# Mutating a nanobody against a hydrogenase maturation protease

The target, a hydrogenase maturation protease: MSGDAHGRVLVAGIGNIFLGDDAFGVEVVRRIDPAALPARADVADYGIRGVHLAYELLDRRHDTLIMVDAMPLDGPPGTLAVLEAEPGGGTGPPCLDGHGMHPQAVLHLLHTLGGDVERVLIVGCRPAAVTERMGLSEPVAAAVDEAVRLVTELVHEVLSDRGAEYASA

The starting binder, a nanobody (VHH): EVQLVESGGGLVKPGGSLRLSCAASGFTLSYSAMAWFRQAPGKEREFVSKISVLGRTYYADSVKGRFTISRDNAKNSLYLQMNSLRAEDTAVYYCARYDYVGDDVYLIWGQGTLVTVSS

All structures and binding effects described here were predicted by computer, and none was measured at the bench. Residues are numbered sequentially along each chain, without an antibody scheme.

## The site

The nanobody's binding loops, CDR1 to CDR3, gathered around a target helix bearing the charged residues E146, R149, E153 and E157. Leucines L150 and L154 of that helix formed a hydrophobic patch with the target's strand residues L80, V82 and L121, covered by binder residues Y31, V53 and L54. CDR3 reached target H156 and A36.

Each mutant was built on the working design, meaning the best so far, and compared with it.

## S52→N and G102→Y

Together, S52→N in CDR2 and G102→Y in CDR3 sharply reduced predicted binding. S52 had hydrogen-bonded to target E157, and the backbone of G102 to target A36 and H156. The mutant could not be placed reliably on the target. A tyrosine may not fit where glycine brought the backbones so close, but neither mutation was tested alone.

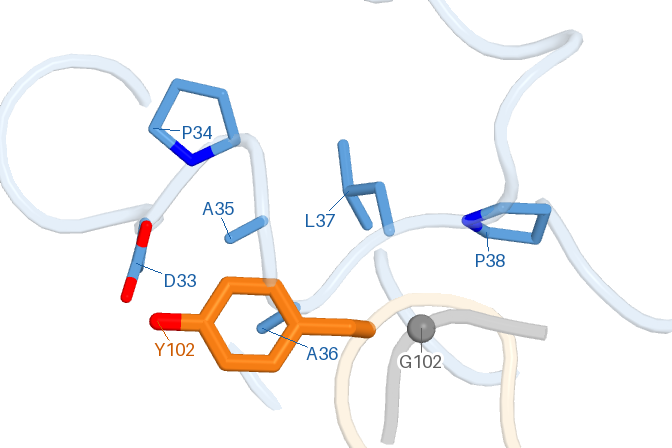
G102→Y laid onto the earlier pose near target residues D33 to P38, with the old side chain gray, the new one orange and the target blue. These views use one predicted model apiece and draw its polar contacts as dashes; some don't hold up in repeat predictions, and the text doesn't count them.

## A33→Y

Predicted affinity fell with A33→Y in CDR1. The alanine's backbone had hydrogen-bonded to target E153, and the mutant gave no dependable binding geometry. With the main chain so near the helix, there was probably little room for tyrosine.

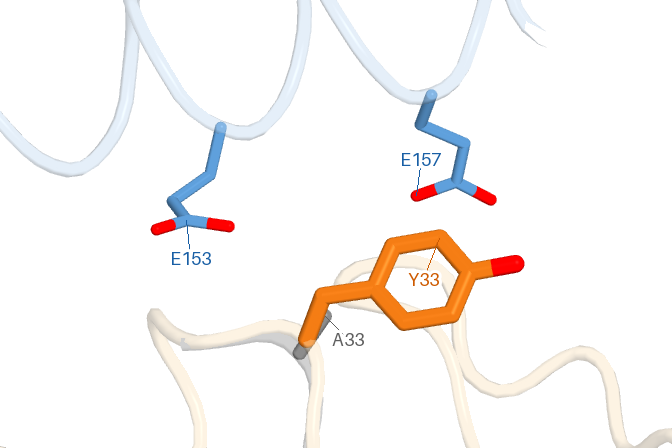
A33→Y beside target E153 and E157.

## Y31→R

Y31→R in CDR1 brought a large predicted loss. The tyrosine had rested against target L80, E146 and L150. The mutant's placement was uncertain, but putting a charge against leucines plausibly cost more than any attraction to E146 could repay.

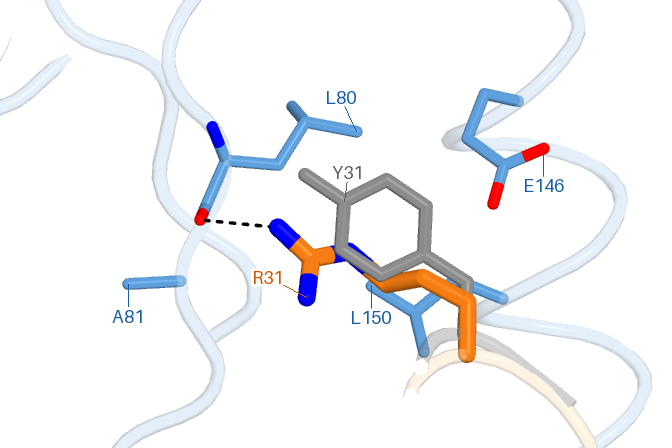
Y31→R with target L80, A81, E146 and L150.

## D99→N

With D99→N in CDR3, predicted binding was essentially unchanged, and the mutation was not kept. Aspartate had formed a salt bridge with target R149 while lying near the negative E153. Asparagine hydrogen-bonded to R149 instead, so the loss of attraction and the relief from repulsion may have cancelled. Binder W109 also lost contact with target A169.

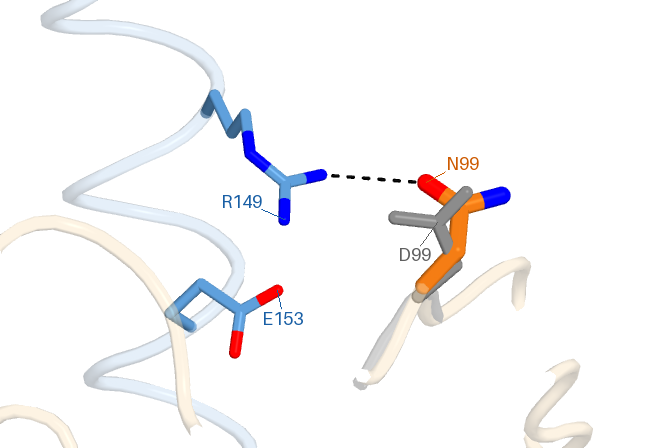
D99→N near target R149 and E153.

## R97→W

R97→W in CDR3 was predicted to destabilize the complex. R97 had sat near target R149, so removing its positive charge might have seemed helpful, yet no trustworthy pose emerged. The contacts do not explain the loss.

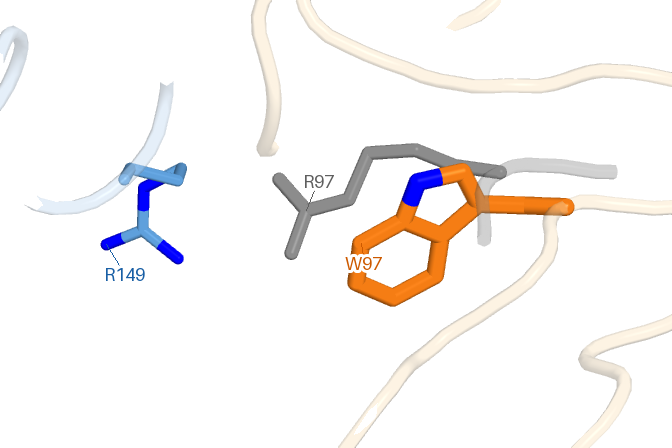
R97→W next to target R149.

## Y31→L and K50→H

Pairing Y31→L in CDR1 with K50→H in CDR2 lowered predicted affinity. Y31 had covered part of the hydrophobic patch, and K50 had formed a salt bridge with target E165. A shorter, mostly neutral histidine would struggle to keep that bridge, but the mutant's pose was unresolved and either mutation could have been responsible.

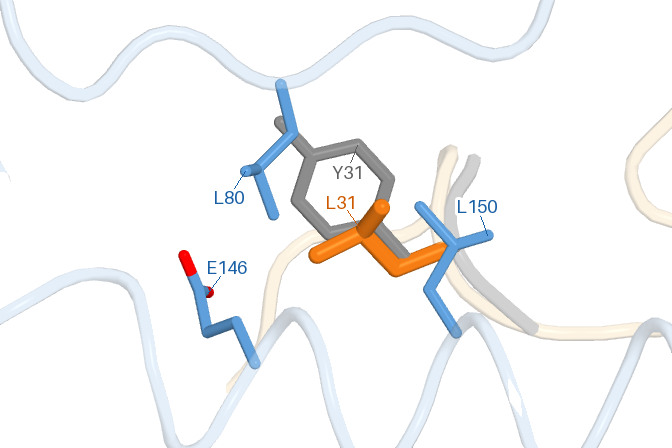
Y31→L laid onto the earlier pose, with target L80, E146 and L150.

## Y106→T

Y106→T in CDR3 made no appreciable difference to predicted binding. Neither side chain held a consistent contact with the target, which fits the neutral result. The starting sequence remained the working design.

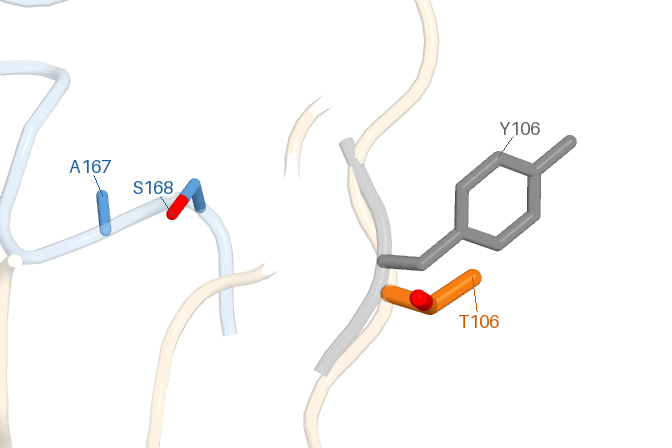
Y106→T with target A167 and S168.

## V101→Y

Predicted binding improved with V101→Y in CDR3. Valine had only grazed target A36, whereas tyrosine lay against both A35 and A36. Alanines leave a shallow nonpolar surface, which the longer, flat ring probably covered better. Binder T28 also gained a backbone hydrogen bond to target E146. This mutant became the working design.

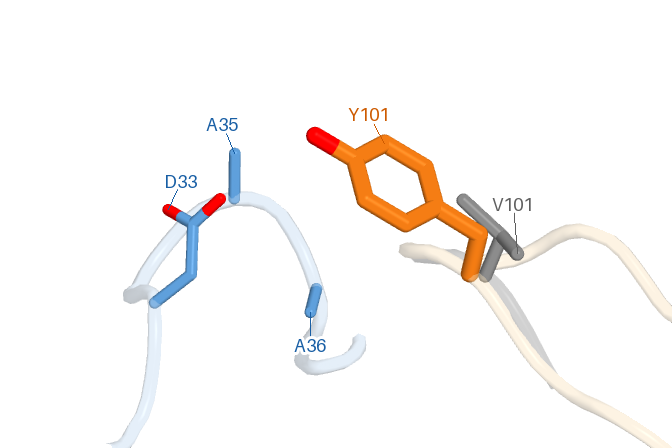
V101→Y beside target D33, A35 and A36.

## S52→T

S52→T in CDR2 raised predicted affinity and was carried forward. In the working design, serine's only contact was a hydrogen bond to target E157. Threonine kept the bond and also pressed against that residue, suggesting that its extra methyl group tightened the fit without displacing the hydroxyl. Elsewhere, binder L107 picked up contact with target A167.

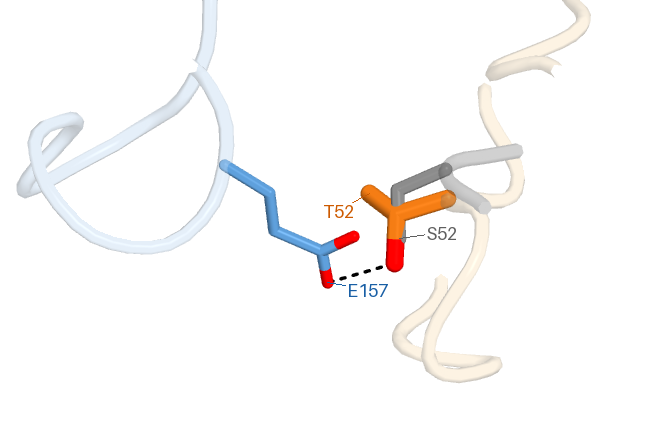
S52→T next to target E157.

## Y31→L and D103→E

The combination of Y31→L in CDR1 and D103→E in CDR3 was predicted to stabilize the complex, and both were kept. Leucine stayed against target L80 and L150, gave up tyrosine's contact with E146 and hydrogen bond to the L80 backbone, and bonded to R149 through its own backbone. E103, like aspartate, touched target P38 and hydrogen-bonded to the A39 backbone.

Elsewhere, binder R56 traded proximity to the positive target R119 for a salt bridge with D161, binder Y100 gained a hydrogen bond to target E153, and binder L107 lost its contact. The credit cannot be divided, but leucine's acceptance here casts suspicion on K50→H in the earlier pair.

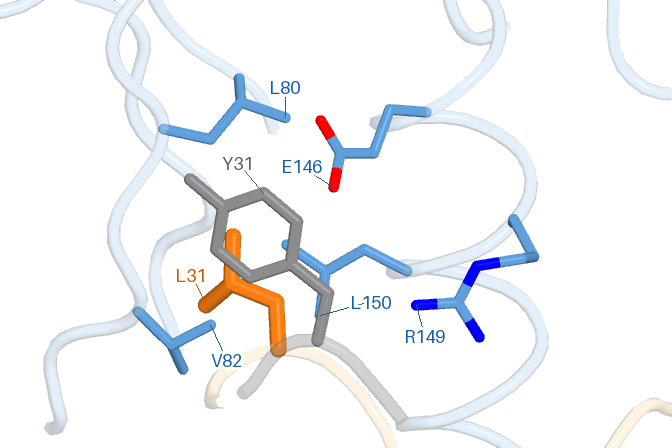
Y31→L among target L80, V82, E146, R149 and L150.

## Y100→F and L107→F

Two CDR3 mutations, Y100→F and L107→F, gave a predicted gain and joined the working design. F100 still leaned on target E153 and H156 but lacked tyrosine's hydrogen bond to E153, so the hydroxyl appeared dispensable. Position 107 had no lasting target contact before or after. These contacts leave the gain unexplained.

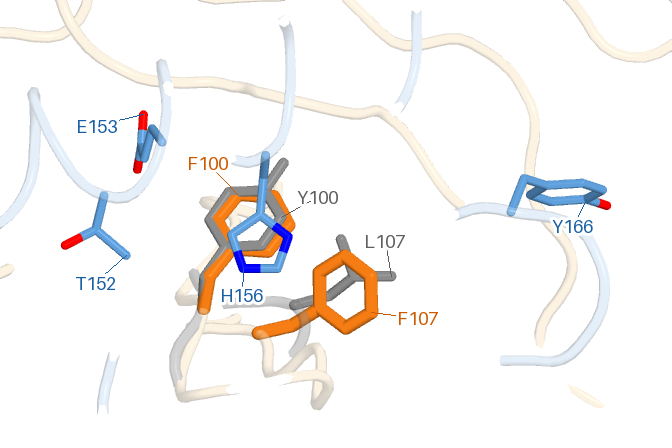
Y100→F and L107→F with target T152, E153, H156 and Y166.

## S32→I

Predicted affinity fell steeply with S32→I in CDR1. Serine's hydrogen bond to target R149 gave way to isoleucine lying against E153, and binder R97 lost its packing against R149. A branched hydrocarbon was probably a poor substitute for a small hydroxyl among these charged side chains.

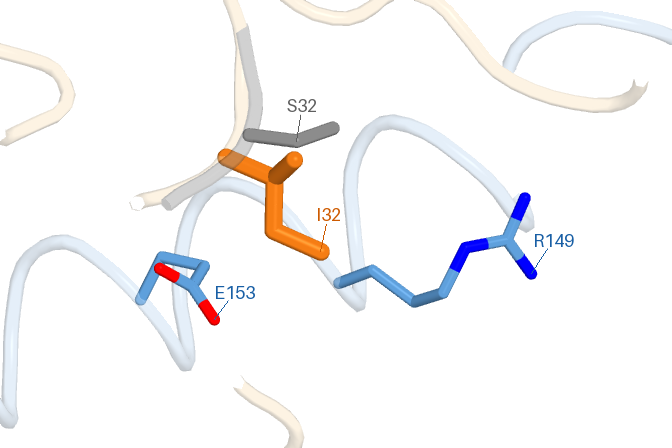
S32→I near target R149 and E153.

## T28→Y and E103→L

T28→Y in CDR1 with E103→L in CDR3 was predicted to destabilize the complex severely. Threonine had hydrogen-bonded to target E146 through side chain and backbone, while tyrosine found no stable partner. L103 touched target L37 and P38 but could not keep glutamate's bond to the A39 backbone.

Binder Y101 and G102 also lost their hold on target A36, and Y101 a hydrogen bond to target D33. New contacts, including a salt bridge from binder R97 to target E146, evidently did not compensate. Either mutation may have driven the loss.

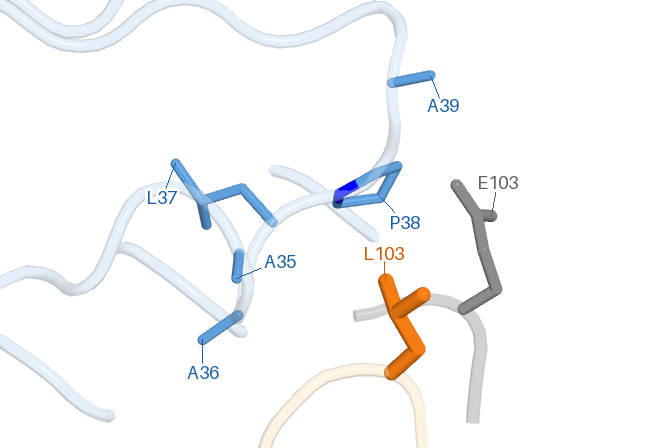
E103→L alongside target residues A35 to A39.

## F100→M

F100→M in CDR3 left predicted affinity about level, so phenylalanine stayed. Methionine covered the same target residues, E153 and H156, and added a backbone hydrogen bond to E153. Surrounding changes may have balanced out: among them, binder D99 regained its salt bridge with target R149, while binder A33 and E103 lost their contacts. An aromatic ring did not seem essential here.

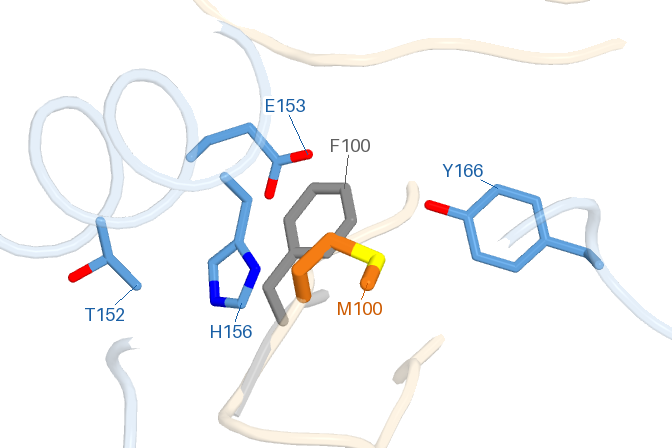
F100→M with target T152, E153, H156 and Y166.

## L54→F and Y101→N

A large predicted loss followed L54→F in CDR2 and Y101→N in CDR3. F54 remained on the hydrophobic patch, at target V82, L121 and L154, but lost leucine's packing and backbone hydrogen bond with E157. N101 merely brushed target A35 and A36 and lacked tyrosine's bond to D33. Both positions gave up contacts, so both may have contributed.

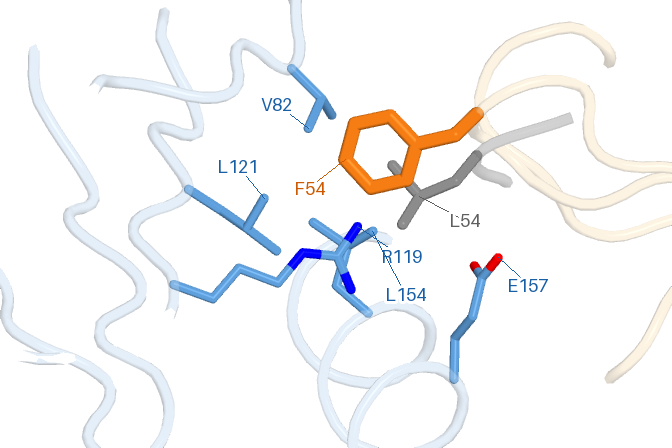
L54→F among target V82, R119, L121, L154 and E157.

## L31→N and Y101→H

Predicted binding was greatly reduced by L31→N in CDR1 together with Y101→H in CDR3. N31 retained target L150 but lost L80, and H101 retained target A36 but lost A35 and D33. The backbone bond from binder T28 to target E146 also disappeared. Both replacements probably covered nonpolar surface less well, though their shares of the loss are unknown.

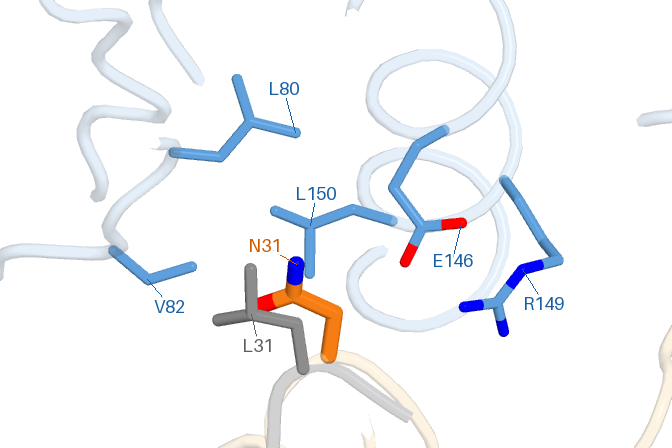
L31→N with target L80, V82, E146, R149 and L150.

## S32→E and V53→K

With S32→E in CDR1 and V53→K in CDR2, predicted affinity dropped sharply. S32 had bonded to target R149, and V53 had nestled against target L150, E153 and L154. Although each new charge had an opposite charge nearby, no credible pose was found. Burying lysine against leucines or crowding the serine's site could account for this.

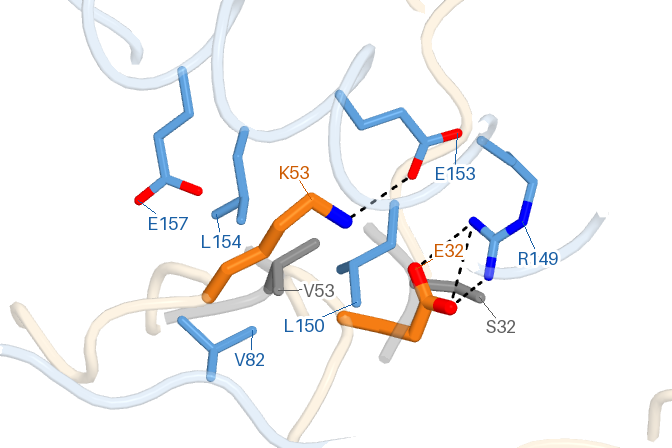
V53→K and S32→E near target V82, R149, L150, E153, L154 and E157.

## A33→H and L54→Y

A33→H in CDR1 plus L54→Y in CDR2 produced a heavy predicted loss. Locally, both looked productive. H33 hydrogen-bonded to target E153 and touched E157, while Y54 kept leucine's contacts and added a hydrogen bond to target E84. However, binder V53 lost its packing against target E153 and L154, and binder E103 against target P38. The larger side chains may have propped the interface open, a reminder that new contacts can come at their neighbors' expense.

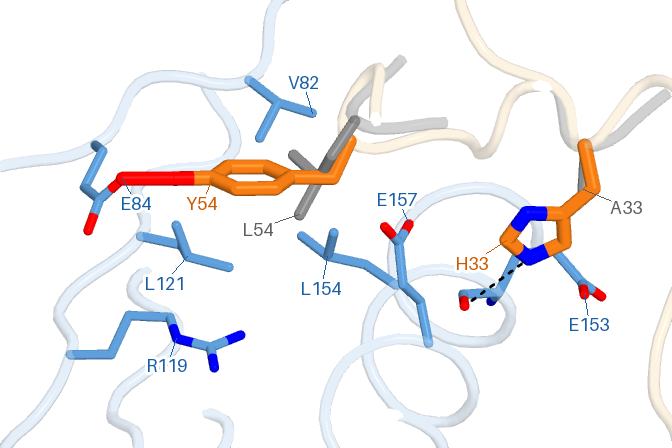
L54→Y and A33→H with target E84, L121, E153, L154 and E157 among the residues drawn.

## The final design

The best design overall carried Y31→L, S52→T, Y100→F, V101→Y, D103→E and L107→F. Its predicted binding was greatly improved over the start, and its interface was modelled with confidence.

Final sequence: EVQLVESGGGLVKPGGSLRLSCAASGFTLSLSAMAWFRQAPGKEREFVSKITVLGRTYYADSVKGRFTISRDNAKNSLYLQMNSLRAEDTAVYYCARYDFYGEDVYFIWGQGTLVTVSS

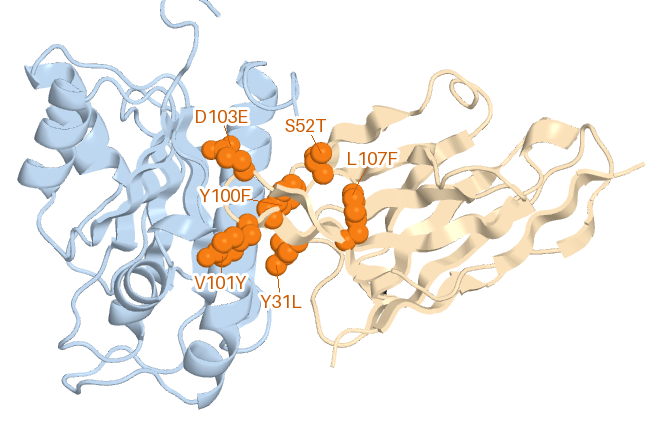
The whole final complex, with the target pale blue, the binder pale orange and side chains that differ from the start as orange spheres.

## What this target wants from a binder

The predictions favored medium-sized nonpolar side chains at binder positions 31, 53 and 54, covering target L80, L121, L150 and L154. Along the charged helix they favored small residues that hydrogen-bond at close range: binder T28 to target E146, S32 to R149, the A33 backbone to E153, and T52 to E157.

In CDR3, position 100 suited a sizeable side chain against target E153 and H156, with phenylalanine and methionine about equal. Tyrosine was favored at 101, spanning target A35 and A36 and bonding to D33. Next to it, binder G102 and E103 held the target backbone at A36 and A39. Only Y101 and T52 showed predicted gains as single mutations.

The predictions argued against arginine at binder position 31, isoleucine at 32, tyrosine at 33 and tryptophan at 97. Less certainly, because the evidence came from paired mutations, they discouraged a charge at 53, aromatic rings at 28, 54 or 102, and shorter polar residues at 101.